Antibody Fv variants against a Clostridium DUF4351 domain-containing protein

The chemical problem at this site on the Clostridium DUF4351 domain-containing protein was how to cover a mostly helical surface crowded with carboxylates, with a few basic and hydrophobic side chains among them. Charged groups are costly to strip of water, so a binder that buries them has to offer something in return.

Target sequence: MTKTLFDPEVEKRGIEKGIAEGKAELLIKLLLKKFKNLPADYKDKIMNLPINAIDRIGMDIFDIDSVEELEEYFKFSE

Starting Fv: VH: QITLKESGPTLVKPTQTLTLTCTFSGFLLSDSKDDTSWIRQPPGKALEWLASISLHDKKFYNPSLKSRLTVTKDTSKNQVVLTMTNMDPVDTATYYCAREDRFAFKYWGQGTLVTVSS VL: DIQMTQSPSSLSTSVGDRVTITCRASQDIGNLLAWYQQKPGKAPKLLIYDATNLQSGVASRFSGSGSGTDFTFTISSLQPEDVATYFCQQYGSKRLTFGQGTKLEIK

Folding the sequences together gives this model.
Amino acid sequence: MTKTLFDPEVEKRGIEKGIAEGKAELLIKLLLKKFKNLPADYKDKIMNLPINAIDRIGMDIFDIDSVEELEEYFKFSE
Amino acid sequence: QITLKESGPTLVKPTQTLTLTCTFSGFLLSDSKDDTSWIRQPPGKALEWLASISLHDKKFYNPSLKSRLTVTKDTSKNQVVLTMTNMDPVDTATYYCAREDRFAFKYWGQGTLVTVSS
Amino acid sequence: DIQMTQSPSSLSTSVGDRVTITCRASQDIGNLLAWYQQKPGKAPKLLIYDATNLQSGVASRFSGSGSGTDFTFTISSLQPEDVATYFCQQYGSKRLTFGQGTKLEIK
Repeated sequence: MTKTLFDPEVEKRGIEKGIAEGKAELLIKLLLKKFKNLPADYKDKIMNLPINAIDRIGMDIFDIDSVEELEEYFKFSE
Repeated sequence: QITLKESGPTLVKPTQTLTLTCTFSGFLLSDSKDDTSWIRQPPGKALEWLASISLHDKKFYNPSLKSRLTVTKDTSKNQVVLTMTNMDPVDTATYYCAREDRFAFKYWGQGTLVTVSS
Repeated sequence: DIQMTQSPSSLSTSVGDRVTITCRASQDIGNLLAWYQQKPGKAPKLLIYDATNLQSGVASRFSGSGSGTDFTFTISSLQPEDVATYFCQQYGSKRLTFGQGTKLEIK
């Protein structure tokens, strides 16, 4: 009886998805604290951003002056 | 093919104002959400970011030069314009415009050397 | 401001050698770093984006690695046409900064 080998590609995708979702959830909380409200479609768009775009918004958060400025980051959705 | 071209004076005197224009071909500025930046390089030295203009005309400037710089976008002419006041010989450099594609500067103009001397 | 410290400032080596250049960011920038090649009298050319991704049309001997604060650029086997200056550039914020460059020459 051979042991089933762990599939590292499935685990890697699961970890990356979990990291992206966690970062996006934190980012949404910070944006709500800053702007008090976000359009619901913005929350969905942020949840679907790649990790590097989420990180970029976080790095820029003190330079973002309005909710409409988030639109430039949504170009990074795939 | 997307291209960028810097134009403007190549020789200015100290205290004068420099105006440089970046003209885009191969796409319309009105159709793009990507940032355009001005970057300079003194002869034999490192690149220095000057200014960026992004979606909704949000502008960003190098803090050490902010009082001297203005960047604007004219979508009807497909141009981005840099103005730099009170030029000094230390501002002698090659001036580039560059444009992002997915965060990185994929597109650069060929650059224009601006010499500041009396 | 995010400072980029690039090393070495110059490097002279032989065709076929492995070349390694490093950049260190003064704060965590994730993977938001690019590497450029610049030949004399020319504009920079994008080689690597997001720290590790090879730009389309760039030779596979070029690679990048690292994340956070420490980044490495590698040429696996130096070719004569690779004589140039190489720069890192961070885009972790809107206030962009570049490494001072590494001038690469062939012995």

All structures here were predicted, and the binding outcomes were computed from them rather than measured. Binder residues are marked heavy or light, and all others belong to the target. Numbering runs sequentially along each chain, not by an antibody scheme. Each trial was built on the best design so far, the incumbent, and compared with it.

1. What light K94→N produced was weaker predicted binding. In CDR-L3, the lysine had formed a salt bridge with target E72 and rested against D60, although it also sat near the like charge of R56. The variant could not be placed reliably, so its contacts were unknown. My inference is that a short, neutral amide gave up more attraction than it relieved repulsion.

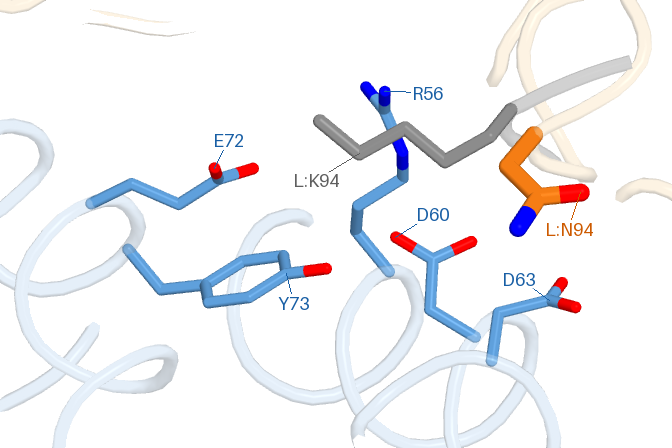
Light K94→N laid onto the earlier design's pose, with the old side chain in gray, the new one in orange and target R56, D60, D63, E72 and Y73 in blue. Throughout, dashed lines are the polar contacts of just the one model drawn; the discussion ignores those that don't recur across predictions.

2. Here's my read on heavy S54→R + heavy F103→A + light D50→E + light G92→A: a loss in predicted affinity. Heavy S54 had hydrogen-bonded to E72 and light D50 to N52, while heavy F103 lay against A53, R56 and F76, and light G92 grazed R56, M59 and D60. No dependable model of the new complex emerged. Removing the phenyl ring was a plausible cause, but the four substitutions could not be separated.

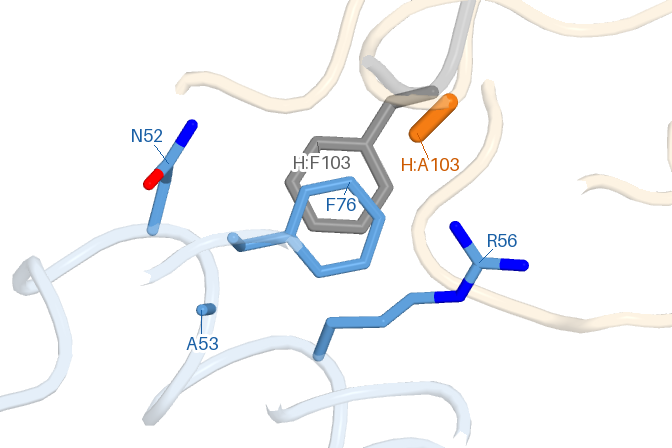
Heavy F103→A laid onto the earlier design's pose, beside target N52, A53, R56 and F76.

3. Bearing heavy F103→D alone, the binder was predicted to bind less strongly. This CDR-H3 ring had covered A53, R56 and F76, and the aspartate variant had no convincing placement. A carboxylate might look like a partner for R56, but it probably could not replace a broad nonpolar contact, and it added negative charge opposite an acidic target.

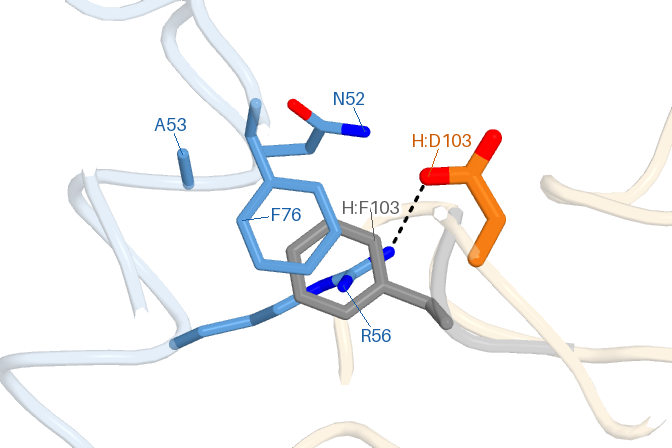
Heavy F103→D with target N52, A53, R56 and F76.

4. Swapped into the incumbent, heavy D34→E + heavy F103→W + light Y91→H + light G92→Y impaired modelled binding. Beforehand, heavy D34 had a salt bridge to K75, and the backbone of light Y91 hydrogen-bonded to R56. The new binding geometry was uncertain. Heavy 103 and light 92 both bordered R56, so enlarging them may have crowded that area, though no single substitution could be blamed.

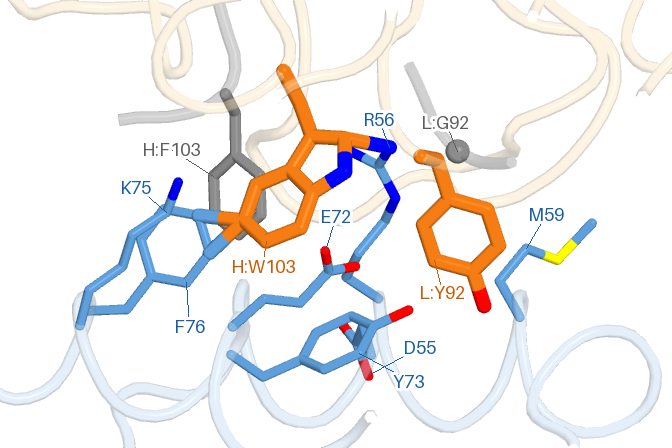
Heavy F103→W and light G92→Y among target residues including R56, M59, Y73 and F76.

5. The binder was changed by heavy F103→L, and what followed for predicted binding was impairment. Leucine preserved the hydrophobic character facing A53, R56 and F76, yet the variant gave no trustworthy pose. That suggested hydrophobicity alone was insufficient. A flat ring can lie along an arginine and meet another aromatic in ways a smaller, branched side chain cannot.

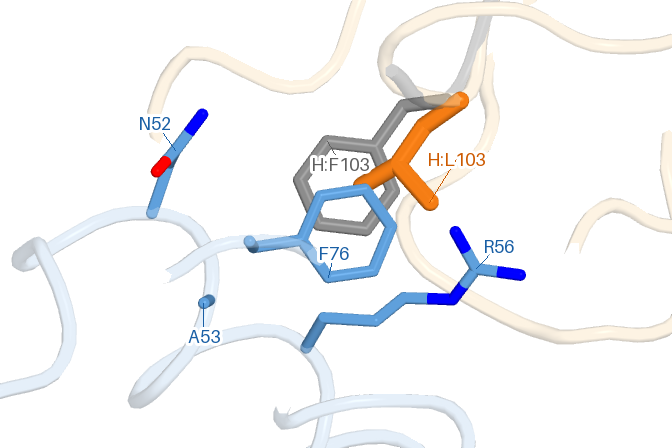
Heavy F103→L overlaid on the earlier design's pose, with target N52, A53, R56 and F76.

6. The computed outcome of heavy L55→N was essentially no change. The CDR-H2 leucine had leaned on E71 and E72, whereas asparagine only brushed E72. Leucine's contact with these flexible, charged side chains was apparently worth little. The starting design remained the incumbent.

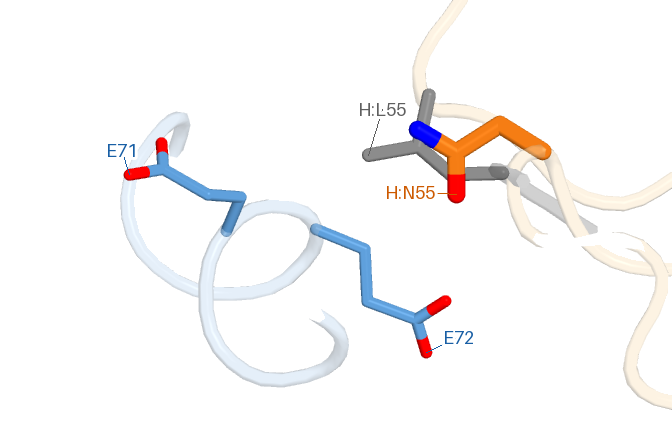
Heavy L55→N next to target E71 and E72.

7. What heavy F60→Y + heavy R102→N + heavy F103→M + light L32→Y produced was weaker modelled binding. Heavy F60 had rested on D63, heavy R102 had paired with E78, and light L32 had contacted N52 and R56. The prediction was too uncertain to show what replaced these contacts. Losing the heavy F103 ring again, along with a salt-bridging arginine, could have masked any benefit from either tyrosine.

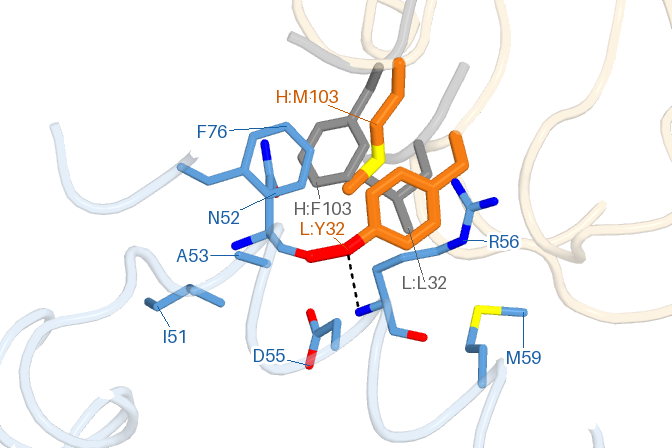
Light L32→Y and heavy F103→M near target residues including N52, D55, R56, M59 and F76.

8. My read on light L32→F: a large gain in predicted affinity. This CDR-L1 position kept its contacts with N52 and R56 and now reached D55 and M59 as well. Elsewhere, heavy K33 settled against E72. The broader ring seemed to span successive turns of the target helix, reaching a methionine, which is a good partner for an aromatic. This variant became the incumbent.

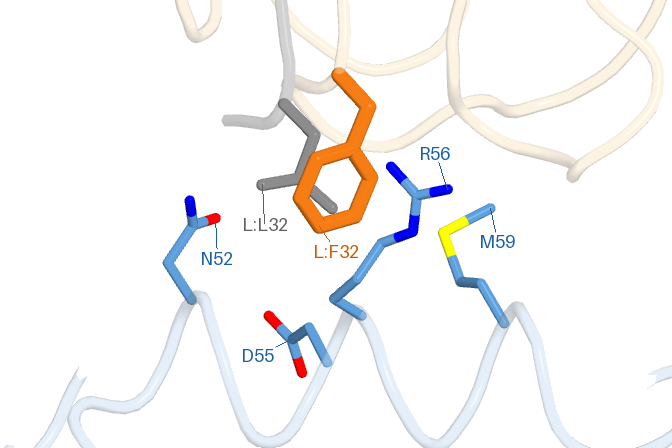
Light L32→F with target N52, D55, R56 and M59.

9. With heavy K58→R + heavy F60→W + light F32→D + light G92→R, the binder was expected to bind far less strongly. Heavy K58 had formed salt bridges with D65 and E69 and hydrogen-bonded to the backbone of D63, the residue under heavy F60. No reliable complex was obtained. Putting a carboxylate near D55 in place of the light F32 ring looked unfavorable, but the three bulkier side chains may also have contributed.

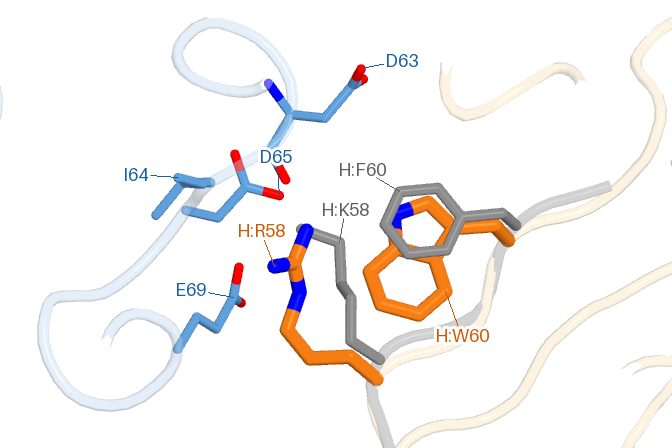
Heavy K58→R and heavy F60→W laid onto the earlier design's pose, with target D63, I64, D65 and E69.

10. Introduced into the incumbent, light G30→I boosted predicted binding. Glycine had made no consistent contact, whereas isoleucine packed against D55 and M59, which light F32 also touched. Heavy H56 additionally gained a hydrogen bond to the E68 backbone. The likely benefit was a wider nonpolar cover over the methionine, and the substitution was carried forward.

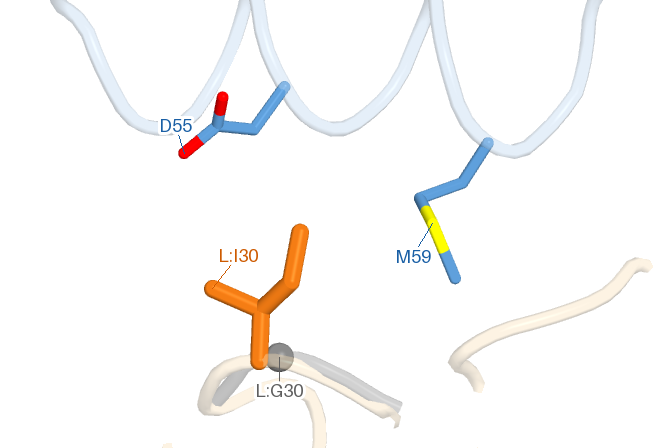
Light G30→I beside target D55 and M59.

11. The binder was changed by heavy H56→Q, with no net effect on computed binding. Histidine had lain against E68 and hydrogen-bonded to its backbone. Glutamine only skimmed E68 and E69, and heavy K58 lost its packing against E69. The contacts did not explain why these losses cost so little. The incumbent kept its histidine.

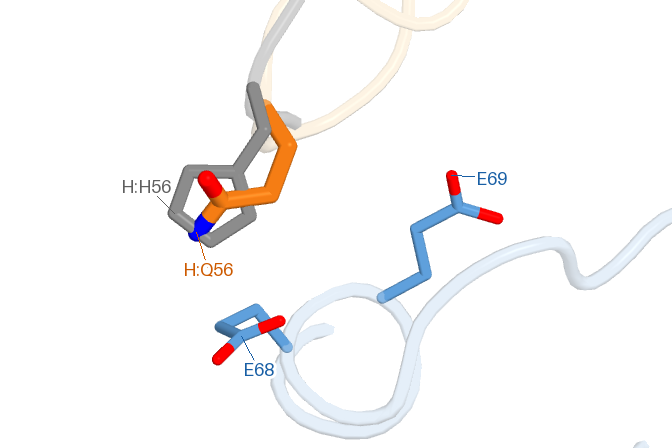
Heavy H56→Q with target E68 and E69.

12. The outcome of light Y91→D for predicted engagement of the target was a loss. The backbone hydrogen bond to R56 gave way to a salt bridge with the same arginine, and light K94 was no longer close to that like charge. Both sounded attractive, but light F32 lost contact with N52. Possibly the tyrosine had supported the neighboring packing, or the ion pair failed to repay the cost of desolvation. Tyrosine stayed.

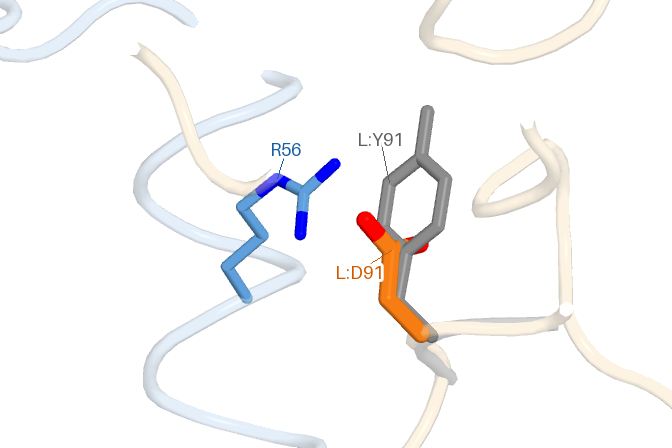
Light Y91→D beside target R56.

13. What heavy D35→G + heavy L55→F + heavy H56→Q + light K94→R produced was tighter predicted binding. Light R94 retained the lysine's contacts and added a salt bridge to D60 and a hydrogen bond to Y73, as suits a guanidinium group that can donate in several directions. Heavy G35 removed a carboxylate near E72, although heavy E100 now sat close to that residue. Heavy F55 covered E71 and E72 as leucine had, and heavy Q56 kept the hydrogen bond to the E68 backbone. Heavy K33 traded its packing on E72 for a backbone hydrogen bond to K75. The arginine offered a tempting explanation, but it was never tested alone. All four substitutions entered the incumbent.

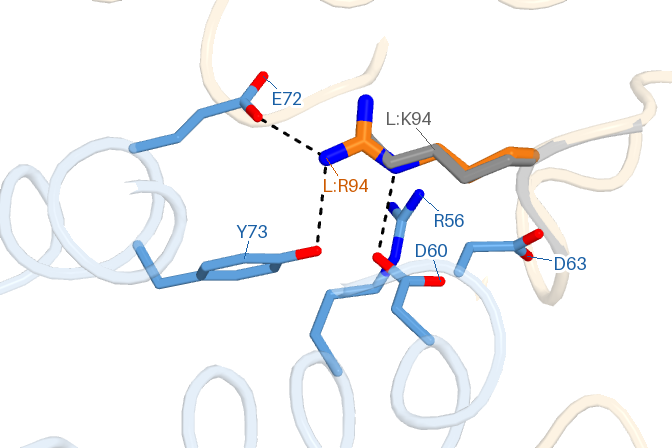
Light K94→R with target R56, D60, D63, E72 and Y73.

14. My read on heavy S54→E: a drop in modelled affinity. Serine had by now been only marginally in contact with E72. Glutamate placed a negative charge beside that carboxylate, and heavy Q56 lost its hydrogen bond to the E68 backbone. Repulsion probably unsettled this stretch of CDR-H2, and the substitution was not kept.

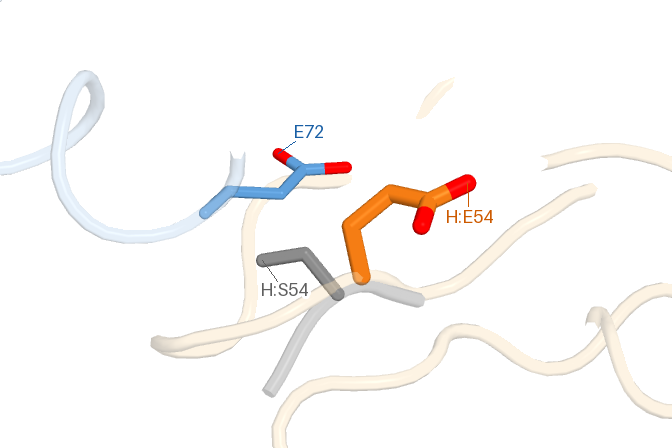
Heavy S54→E next to target E72.

15. Bearing light D28→M, the binder had about the same predicted binding strength. Aspartate and methionine alike made only glancing contact with M59. This CDR-L1 position seemed too peripheral for a hydrophobic side chain to bury much surface, and the incumbent stood.

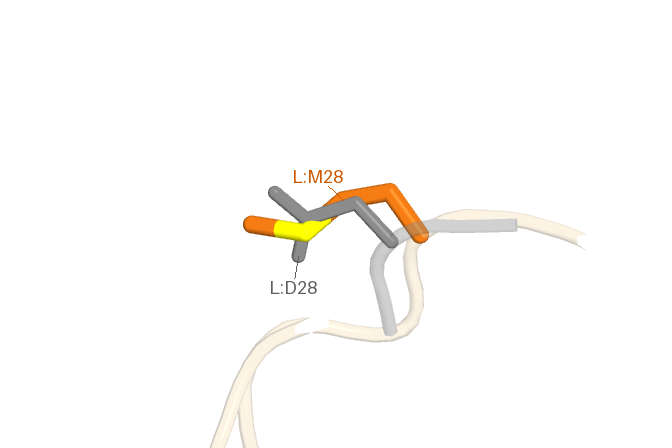
Light D28→M, with no target residue near enough to be drawn.

16. Swapped into the incumbent, light G92→L severely impaired predicted binding. Leucine packed against M59, which glycine had hardly reached, but light I30 lost its own contact there. Heavy K33 also lost its backbone hydrogen bond to K75, and heavy K58 its packing on E69. New heavy-chain packing against E69, E71 and K75 evidently did not compensate. I suspect the side chain acted as a wedge that shifted the interface, or that CDR-L3 needed glycine's backbone freedom. Glycine was retained.

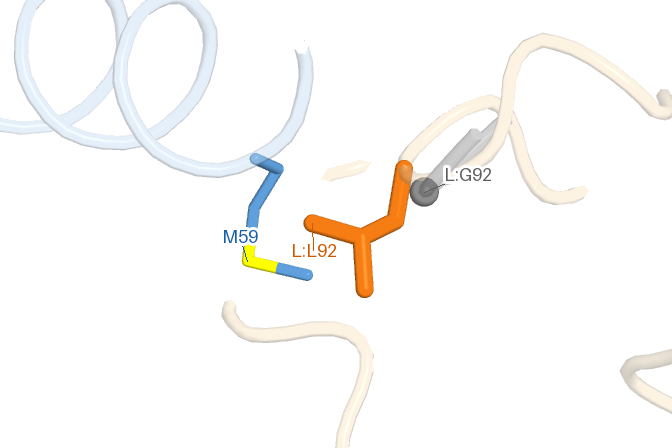
Light G92→L beside target M59.

The best design overall came from trial 13 and was predicted to bind far better than the start. It carried heavy D35→G + heavy L55→F + heavy H56→Q + light G30→I + light L32→F + light K94→R.

Final Fv: VH: QITLKESGPTLVKPTQTLTLTCTFSGFLLSDSKDGTSWIRQPPGKALEWLASISFQDKKFYNPSLKSRLTVTKDTSKNQVVLTMTNMDPVDTATYYCAREDRFAFKYWGQGTLVTVSS VL: DIQMTQSPSSLSTSVGDRVTITCRASQDIINFLAWYQQKPGKAPKLLIYDATNLQSGVASRFSGSGSGTDFTFTISSLQPEDVATYFCQQYGSRRLTFGQGTKLEIK

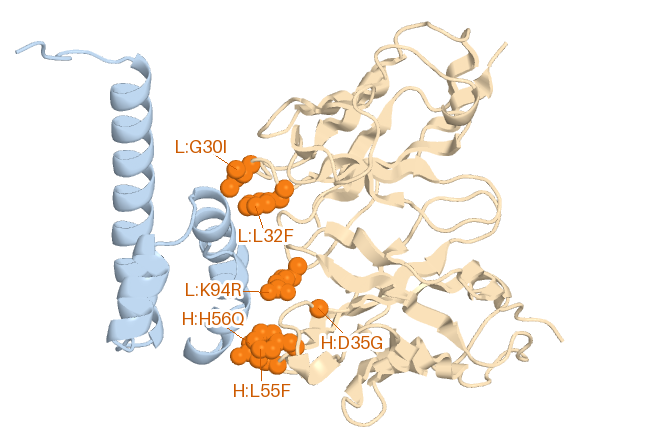
The whole final complex, with the target in pale blue, the binder in pale orange and side chains that differ from the start as orange spheres.

For this target, the predictions favored well-fitted nonpolar side chains along the helix from N52 to M59. The clearest evidence was for phenylalanine at light 32 and isoleucine at light 30, sharing D55 and M59. Phenylalanine was also preferred at heavy 103, where it finished against R56, Y73 and F76, and every variant that replaced it fared worse. Light N31 and D50 edged this region with hydrogen bonds to N52.

Over the acidic surface, the favored design used cations and hydrogen-bond donors: light R94 for D60 and E72, light R95 for D63, heavy K58 for D65 and E69, and heavy K33 for E71. Heavy D34 supplied the opposite charge for K75, and heavy F60 lay on D63. Most of these were not tested individually. Heavy 55, heavy 56 and light 28 tolerated the single substitutions tried.

The predictions disfavored an acid at heavy 54 beside E72, a short neutral residue at light 94, aspartate in place of light Y91, and bulk in place of light G92. Those last two carried the most general lesson: a new salt bridge or hydrophobic contact could accompany weaker predicted binding when the packing around it was lost.